Mutating a nanobody against the MAGT1 thioredoxin domain

The target was the thioredoxin domain of human MAGT1 (dolichyl-diphosphooligosaccharide--protein glycosyltransferase subunit MAGT1).

Target sequence: WTNKRPVIRMNGDKFRRLVKAPPRNYSVIVMFTALQLHRQCVVCKQADEEFQILANSWRYSSAFTNRIFFAMVDFDEGSDVFQMLNMNSAPTFINFPAKGKPKRGDTYELQVRGFSAEQIARWIADRTD

Starting nanobody, numbered sequentially along the chain: EVQLVESGGGLVQPGRSLTLSCAASGFTIGDDWMGWYRQAPGKQRELVAAIEGSSTEYADSVKGRFTISRDNAKNSIYLQMNSLRPEDTALYYCARIVQRPDGYASFYWGQGTQVTVSS

Predicted starting complex, target first:
Amino acid sequence: WTNKRPVIRMNGDKFRRLVKAPPRNYSVIVMFTALQLHRQCVVCKQADEEFQILANSWRYSSAFTNRIFFAMVDFDEGSDVFQMLNMNSAPTFINFPAKGKPKRGDTYELQVRGFSAEQIARWIADRTD
Amino acid sequence: EVQLVESGGGLVQPGRSLTLSCAASGFTIGDDWMGWYRQAPGKQRELVAAIEGSSTEYADSVKGRFTISRDNAKNSIYLQMNSLRPEDTALYYCARIVQRPDGYASFYWGQGTQVTVSS
């Protein structure tokens, strides 16, 4: 990965190449969002701000043995990914583990837990240990 | 159950016209946001046109050539495509995007209809 940003912006091609393609020795936490749909996704901007905070904090506090990357797929650039994943809402946070497919619990329960950086960080810690 | 069904795609020569239709069932379109997306082979999916209430929006590449419209009596939206070019070749999708009461967006897609512009 040559990208130095805390959250890697991905289109459909990048998502398939870096997140879906095996083998991987890293997990990717992906925020699926629709930042340009201001009227339809009122909370997308706030969730993006929290996700940026999380990714920045994680870079300095991650154990050196945990390979976790943060990415975002915006609907404007990656709507084919939304269709591929049968994704019907935004924002959505999904953990893509290094091995296998996402399982139950790898989709963050936004409506129950909210989207504060601290809550998302706890969820990630539970999924990537 | 919400369904969106596209039709009207086909093979046409450059400079000709084509009308795409998207019939909705399981909800009433009303003034809701509806849009057309397209995806060409090897390219990213892009918004082509959208309608919400009386407002319309178009991608720069289709402005002046394409027109989105809504017919609430038929619970459908349309895309009139004039002066078609080879670069308009793509799979065209109808989409519905709504704001939920909690502020989250919900997305609904059709299966797509193929438009091929070739001489």
């Amino acid at each position: 990965w040559t990208n130095k940003r805390p959250v890697i912006r991905m289109n459909g091609d990048k998502f398939r190449r870096l997140v879906k393609a095996p083998p991987r020795n890293y997990s990717v936490i992906v925020m699926f969002t629709a930042l340009q749909l201001h009227r339809q996704c009122v909370v997308c901007k706030q969730a993006d701000e929290e996700f940026q905070i999380l990714a920045n904090s994680w870079r300095y506090s991650s154990a050196f043995t945990n390979r976790i990357f943060f990415a975002m797929v915006d609907f404007d650039e990656g709507s084919d990914v939304f269709q591929m994943l049968n994704m019907n809402s935004a924002p959505t946070f999904i953990n893509f583990p290094a091995k296998g497919k996402p399982k139950r619990g790898d989709t963050y329960e936004l409506q129950v837990r909210g989207f504060s950086a601290e809550q998302i960080a706890r969820w990630i810690a539970d999924r990537t240990d | 159950e919400v369904q969106l069904v596209e039709s009207g795609g086909g093979l046409v020569q450059p400079g000709r016209s084509l009308t795409l239709s998207c019939a909705a069932s399981g909800f009433t379109i009303g003034d809701d946001w509806m849009g057309w997306y397209r995806q060409a082979p090897g390219k990213q999916r892009e918004l082509v046109a959208a309608i919400e209430g009386s407002s319309t929006e178009y991608a720069d590449s289709v402005k002046g050539r394409f027109t989105i419209s809504r017919d609430n009596a038929k619970n459908s939206i349309y895309l009139q495509m004039n002066s078609l070019r080879p670069e308009d070749t793509a799979l065209y999708y109808c989409a519905r995007i709504v704001q939920r009461p909690d502020g989250y967006a919900s997305f609904y897609w059709g299966q797509g209809t193929q438009v091929t512009v070739s001489s």

Every structure and outcome here was computed, and none was measured in an experiment.

With the starting nanobody as the template, the first mutant changed glycine 103 to isoleucine and phenylalanine 107 to tyrosine, both in CDR3. Predicted affinity fell sharply. Gly103 had made backbone hydrogen bonds with the target's Val42 and Val43, while Phe107 had rested on a patch including target Leu37, Phe75 and Phe82. The mutant could not be placed reliably, and the two effects could not be separated.

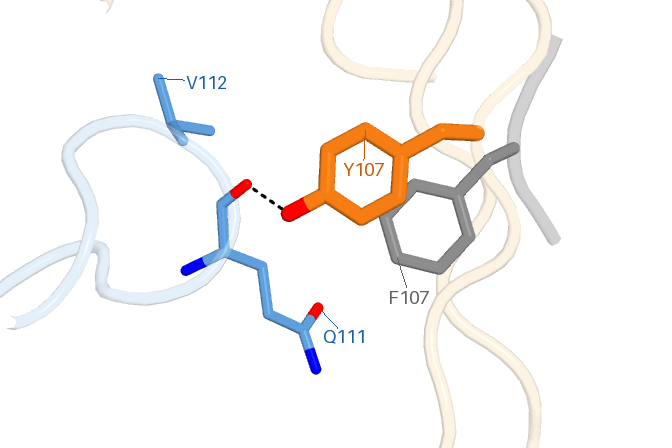
Phenylalanine 107 to tyrosine near target Gln111 and Val112, with the old binder laid onto the new pose, the old side chain gray, the new one orange and target residues blue. Dashes in these pictures mark polar contacts in a single prediction; the text goes by what most predictions agree on, which may be fewer bonds.

Glycine 103 to valine, made alone, gave a much lower predicted affinity. No dependable binding mode emerged. Glycine permits close approaches and backbone angles that a branched residue resists, so valine may have disrupted the pairing with target Val42 and Val43.

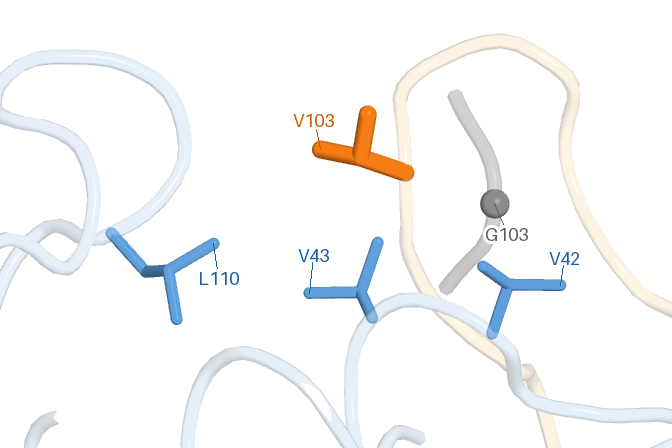
Glycine 103 to valine, with target Val42, Val43 and Leu110.

When CDR3 was mutated from glutamine 99 to glutamate, predicted affinity fell. Gln99 had hydrogen-bonded to the backbone of target Arg39 and lain against Gln40 and Val42. Glutamate cannot donate such a bond, but the modelled complex was too uncertain to establish that as the cause.

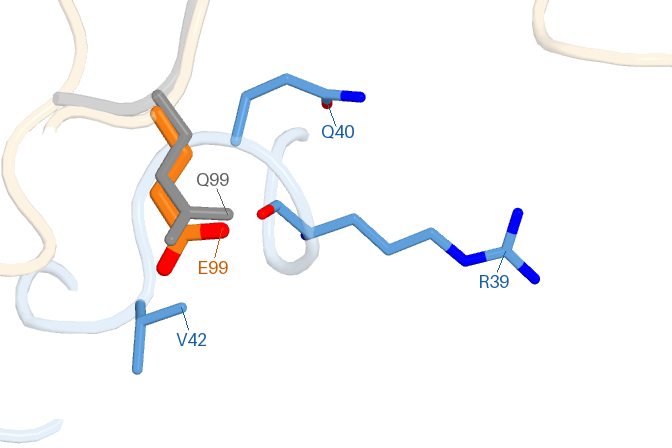
Glutamine 99 to glutamate, with target Arg39, Gln40 and Val42.

Pairing glutamine 99 to glutamate with arginine 100 to glutamate left predicted affinity about unchanged, and the template was kept. Glu99 still touched target Gln40 and Val42 but lacked the hydrogen bond. Arg100 had only grazed the target, and Glu100 found no lasting partner. Elsewhere, the binder's Gln44 gained bonds to target Ser79, while its Tyr104 left target Val43 and Pro91. These shifts did not clearly explain why the pair fared better than Glu99 alone.

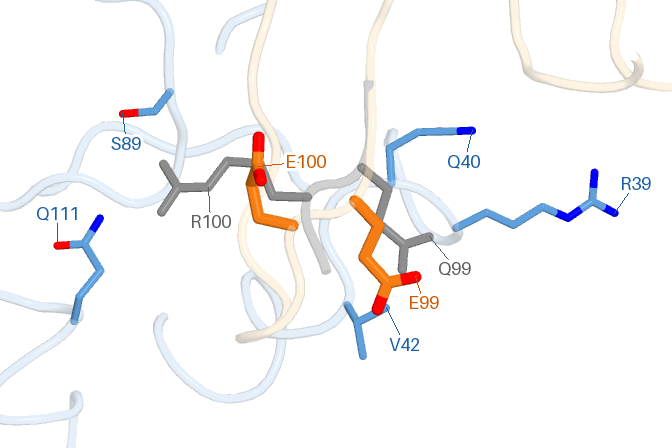
Glutamine 99 to glutamate and arginine 100 to glutamate, with target Arg39, Gln40, Val42, Ser89 and Gln111.

The next CDR3 mutant combined alanine 105 to leucine with serine 106 to glutamine. Predicted affinity held roughly level, so neither was retained. Leu105 kept alanine's contact with target Cys41 and backbone bond to Ala90, but touched Arg39 in place of Gln40. Gln106 bonded to the backbone of target Asn88, a residue serine had only brushed. Losses elsewhere, including the salt bridge from binder Glu52 to target Arg39, may have offset these gains.

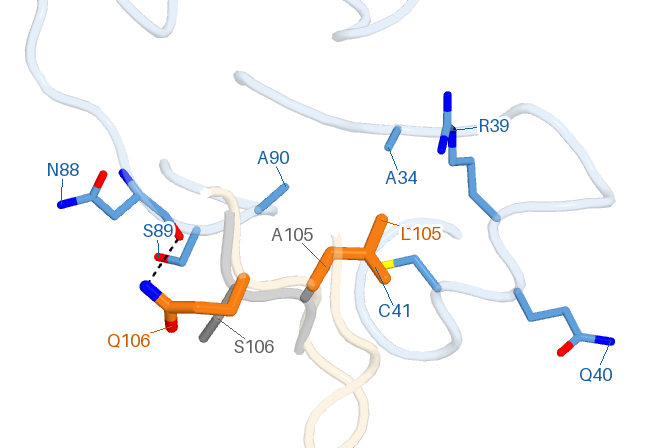
Alanine 105 to leucine and serine 106 to glutamine, with target Arg39, Gln40, Cys41, Asn88 and Ala90.

Predicted affinity was lower with glycine 103 to tyrosine. The backbone pairing with target Val42 and Val43 could no longer be assessed, as the binder's placement was uncertain. Tyrosine cost less than the smaller valine had, suggesting that backbone shape mattered here and that bulk was not the whole explanation.

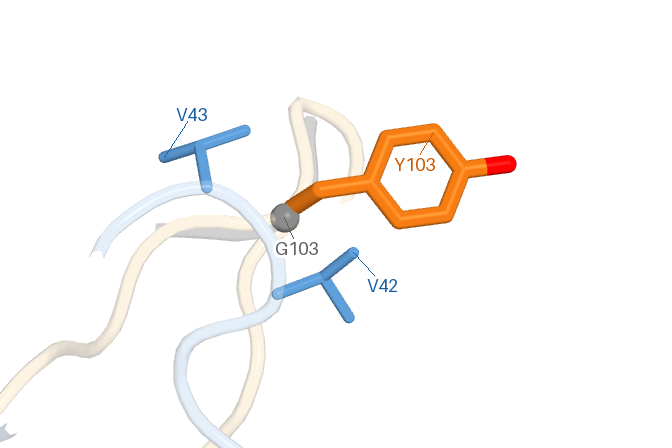
Glycine 103 to tyrosine, with target Val42 and Val43.

Glycine 103 to methionine came together with alanine 105 to isoleucine, and predicted affinity fell steeply. Both original residues had bonded to the target's backbone, at Val42 and Val43 and at Ala90 respectively. The mutant gave no trustworthy complex. This matched the earlier glycine replacements, although Ile105 may have contributed.

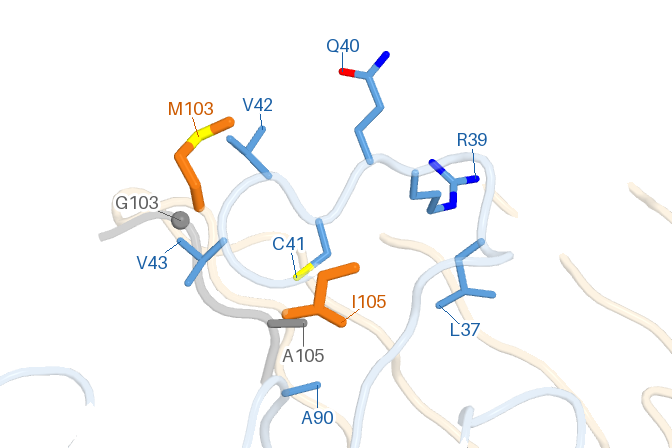
Glycine 103 to methionine and alanine 105 to isoleucine, with target Gln40, Cys41, Val42, Val43 and Ala90.

Alanine 105 to phenylalanine came together with phenylalanine 107 to valine. Predicted affinity rose greatly, and this mutant became the template. Where alanine had touched target Gln40 and Cys41, Phe105 reached Ala34, Arg39, Cys41, Phe75 and Ala90. Val107 covered less than the old ring but stayed against target Phe75 and Phe82, and both positions kept their backbone bonds. The binder's framework Gln39 gained a hydrogen bond to target Asp80, while its Glu52 lost the salt bridge to target Arg39. Plausibly, the new ring filled a largely hydrophobic hollow and valine made room for it, but neither mutation was tested alone.

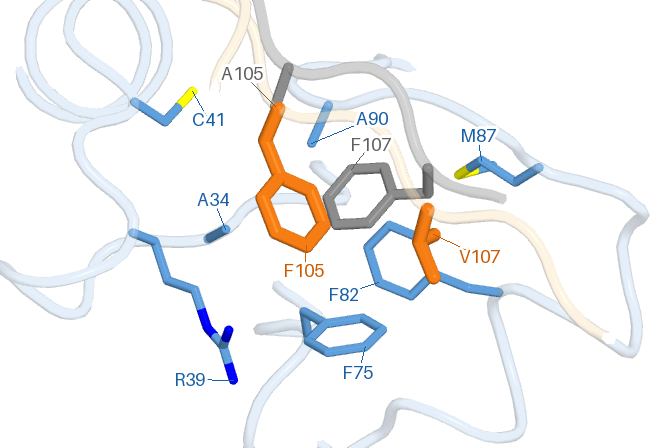
Alanine 105 to phenylalanine and phenylalanine 107 to valine, with target Ala34, Arg39, Cys41, Phe75, Phe82 and Ala90.

On this template, glutamine 99 to tryptophan made predicted affinity far lower. Gln99 had been bonded to the backbone of target His38, alongside Arg39 and Gln40. The mutant had no well-defined position on the target, perhaps because the bulky indole could not fit against this polar stretch.

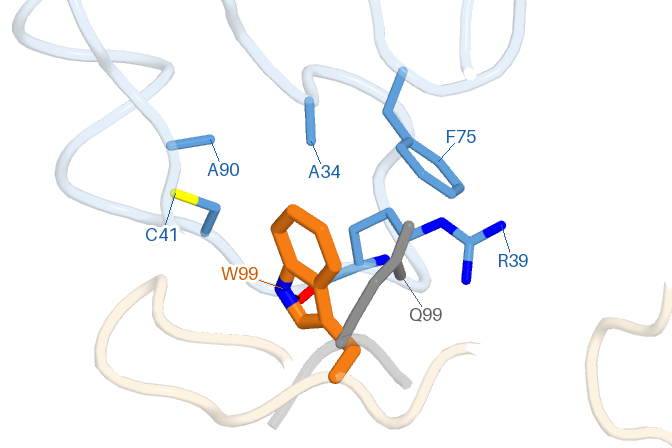
Glutamine 99 to tryptophan, with the old binder laid onto the new pose and target Ala34, Arg39, Cys41, Phe75 and Ala90 drawn.

Glutamine 99 to tryptophan was then combined with valine 107 to isoleucine. Predicted affinity again fell far below the template's. No reliable structure showed whether isoleucine could keep valine's contacts with target Phe75 and Phe82. Since tryptophan alone had caused a large fall, this revealed little about Ile107.

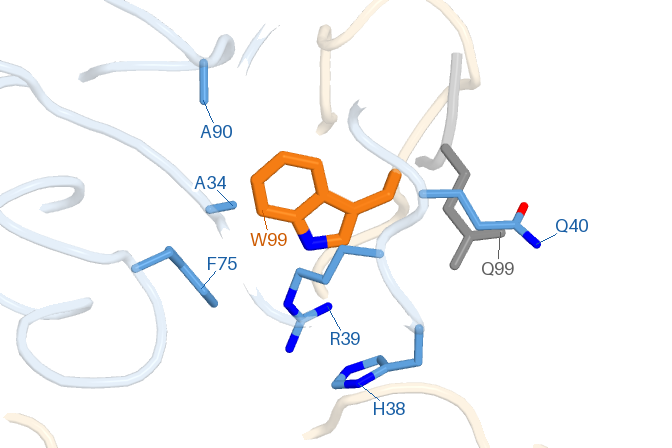
Glutamine 99 to tryptophan in the double mutant, with target Ala34, His38, Arg39, Gln40, Phe75 and Ala90.

With tyrosine 104 to glutamine, in CDR3, predicted affinity was much lower. The ring had lain across target Val43, Pro91, Leu110 and Gln111. Glutamine touched Ala90 and hydrogen-bonded to Gln111 and the Pro91 backbone, but gave up Val43 and Leu110. The binder also lost contacts with target Asp80 while regaining its salt bridge to target Arg39. The added polar bonds apparently could not replace an aromatic ring covering a hydrophobic surface.

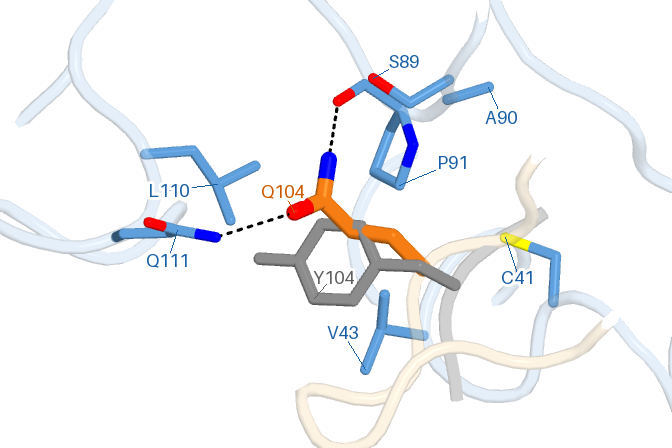
Tyrosine 104 to glutamine, with target Val43, Ala90, Pro91, Leu110 and Gln111.

After glutamine 99 to lysine, predicted affinity was slightly higher, and the mutation joined the template. Lysine kept the bond to the target's His38 backbone and the contact with Gln40, though it no longer leaned on Arg39. Binder Val107 added a contact with target Asn88. Like glutamine, lysine is a flexible hydrogen-bond donor, which may be why it fitted, but the contacts gave no clear reason for the small gain.

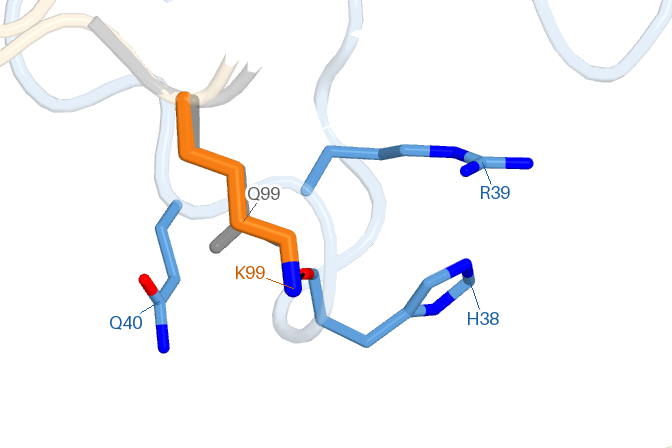
Glutamine 99 to lysine, with target His38, Arg39 and Gln40.

A mutant carrying phenylalanine 105 to tryptophan and valine 107 to glutamine showed a large fall in predicted affinity. The old pair had covered the nonpolar surface around target Phe75, whereas the new pair yielded no credible arrangement. An oversized ring, a polar amide on a hydrophobic patch, or both could have been responsible.

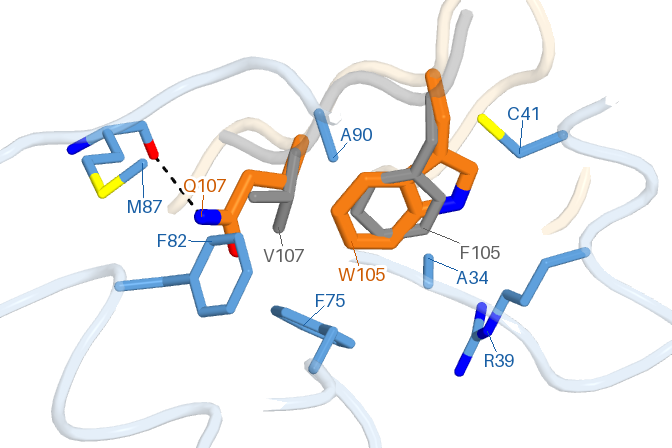
Phenylalanine 105 to tryptophan and valine 107 to glutamine, with target Ala34, Cys41, Phe75, Phe82 and Ala90.

Predicted affinity rose with tryptophan 33 to glutamate, in CDR1, and this mutant became the template. Tryptophan had made only glancing contact with target Arg39, whereas glutamate formed a salt bridge with it. That charge pairing probably explained the rise. Elsewhere, binder Gln44 gained a bond to the backbone of target Gly12, and binder Lys99 lost its bond to target His38.

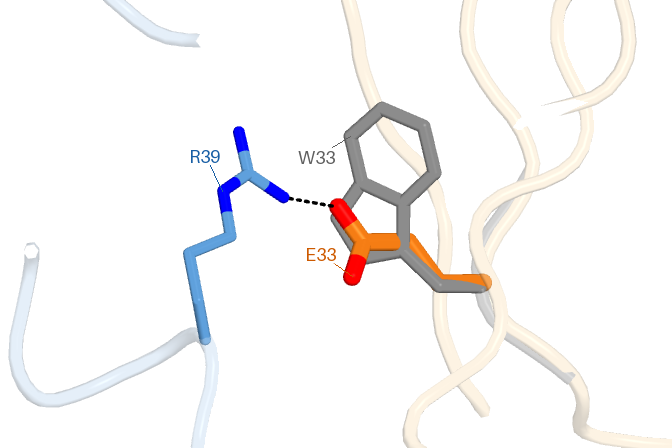
Tryptophan 33 to glutamate, with target Arg39.

Phenylalanine 105 to histidine gave a far lower predicted affinity and was not kept. The phenyl ring had sat among target Ala34, Arg39, Cys41, Phe75 and Ala90. With histidine the binder could not be positioned with confidence, possibly because a smaller, more polar ring suited that hollow poorly.

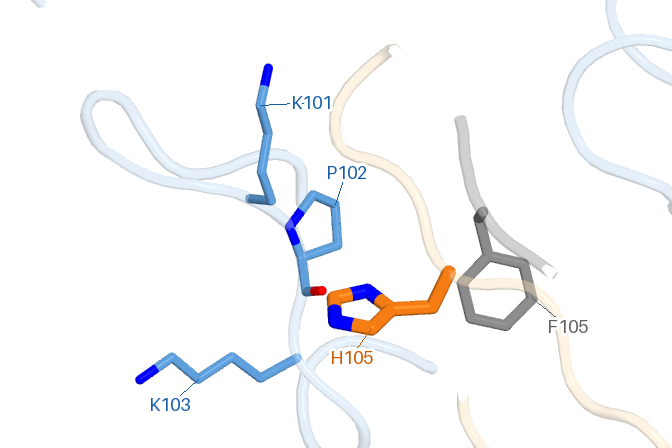
Phenylalanine 105 to histidine, with the old binder laid onto the new pose and target Lys101, Pro102 and Lys103 drawn.

The best design overall carried tryptophan 33 to glutamate, glutamine 99 to lysine, alanine 105 to phenylalanine and phenylalanine 107 to valine. Its predicted affinity was far higher than the starting nanobody's, and its interface was modelled with confidence.

Final sequence: EVQLVESGGGLVQPGRSLTLSCAASGFTIGDDEMGWYRQAPGKQRELVAAIEGSSTEYADSVKGRFTISRDNAKNSIYLQMNSLRPEDTALYYCARIVKRPDGYFSVYWGQGTQVTVSS

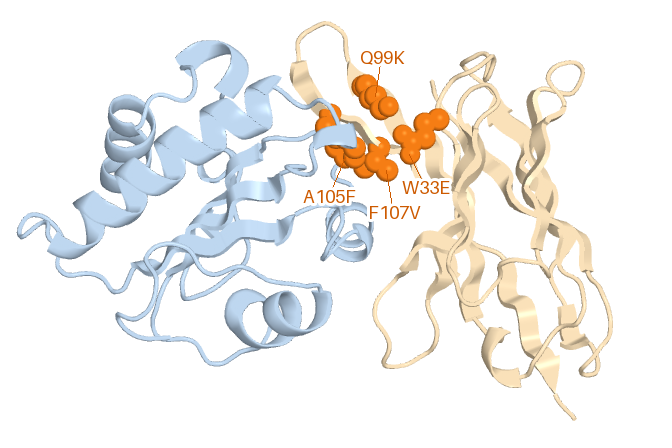
The whole final complex, with the target pale blue, the binder pale orange and the side chains that differ from the start as orange spheres.

For this target, the predictions favored a CDR3 that pairs its backbone with the target's at binder positions 103, 105 and 107 and covers the nearby hydrophobic surface. That meant glycine at 103, tyrosine at 104 over target Val43, Pro91 and Leu110, and phenylalanine at 105 together with valine at 107 around target Phe75. At the polar edge, they favored glutamate at 33 opposite target Arg39 and a flexible polar residue at 99, with lysine slightly ahead of glutamine. Framework contacts with target Phe75, Asp80 and Gln83 completed the modelled interface but were not tested by mutation. The predictions argued against replacing Gly103, placing tryptophan at 99, trading the rings at 104 or 105 for more polar side chains, and combining tryptophan at 105 with glutamine at 107.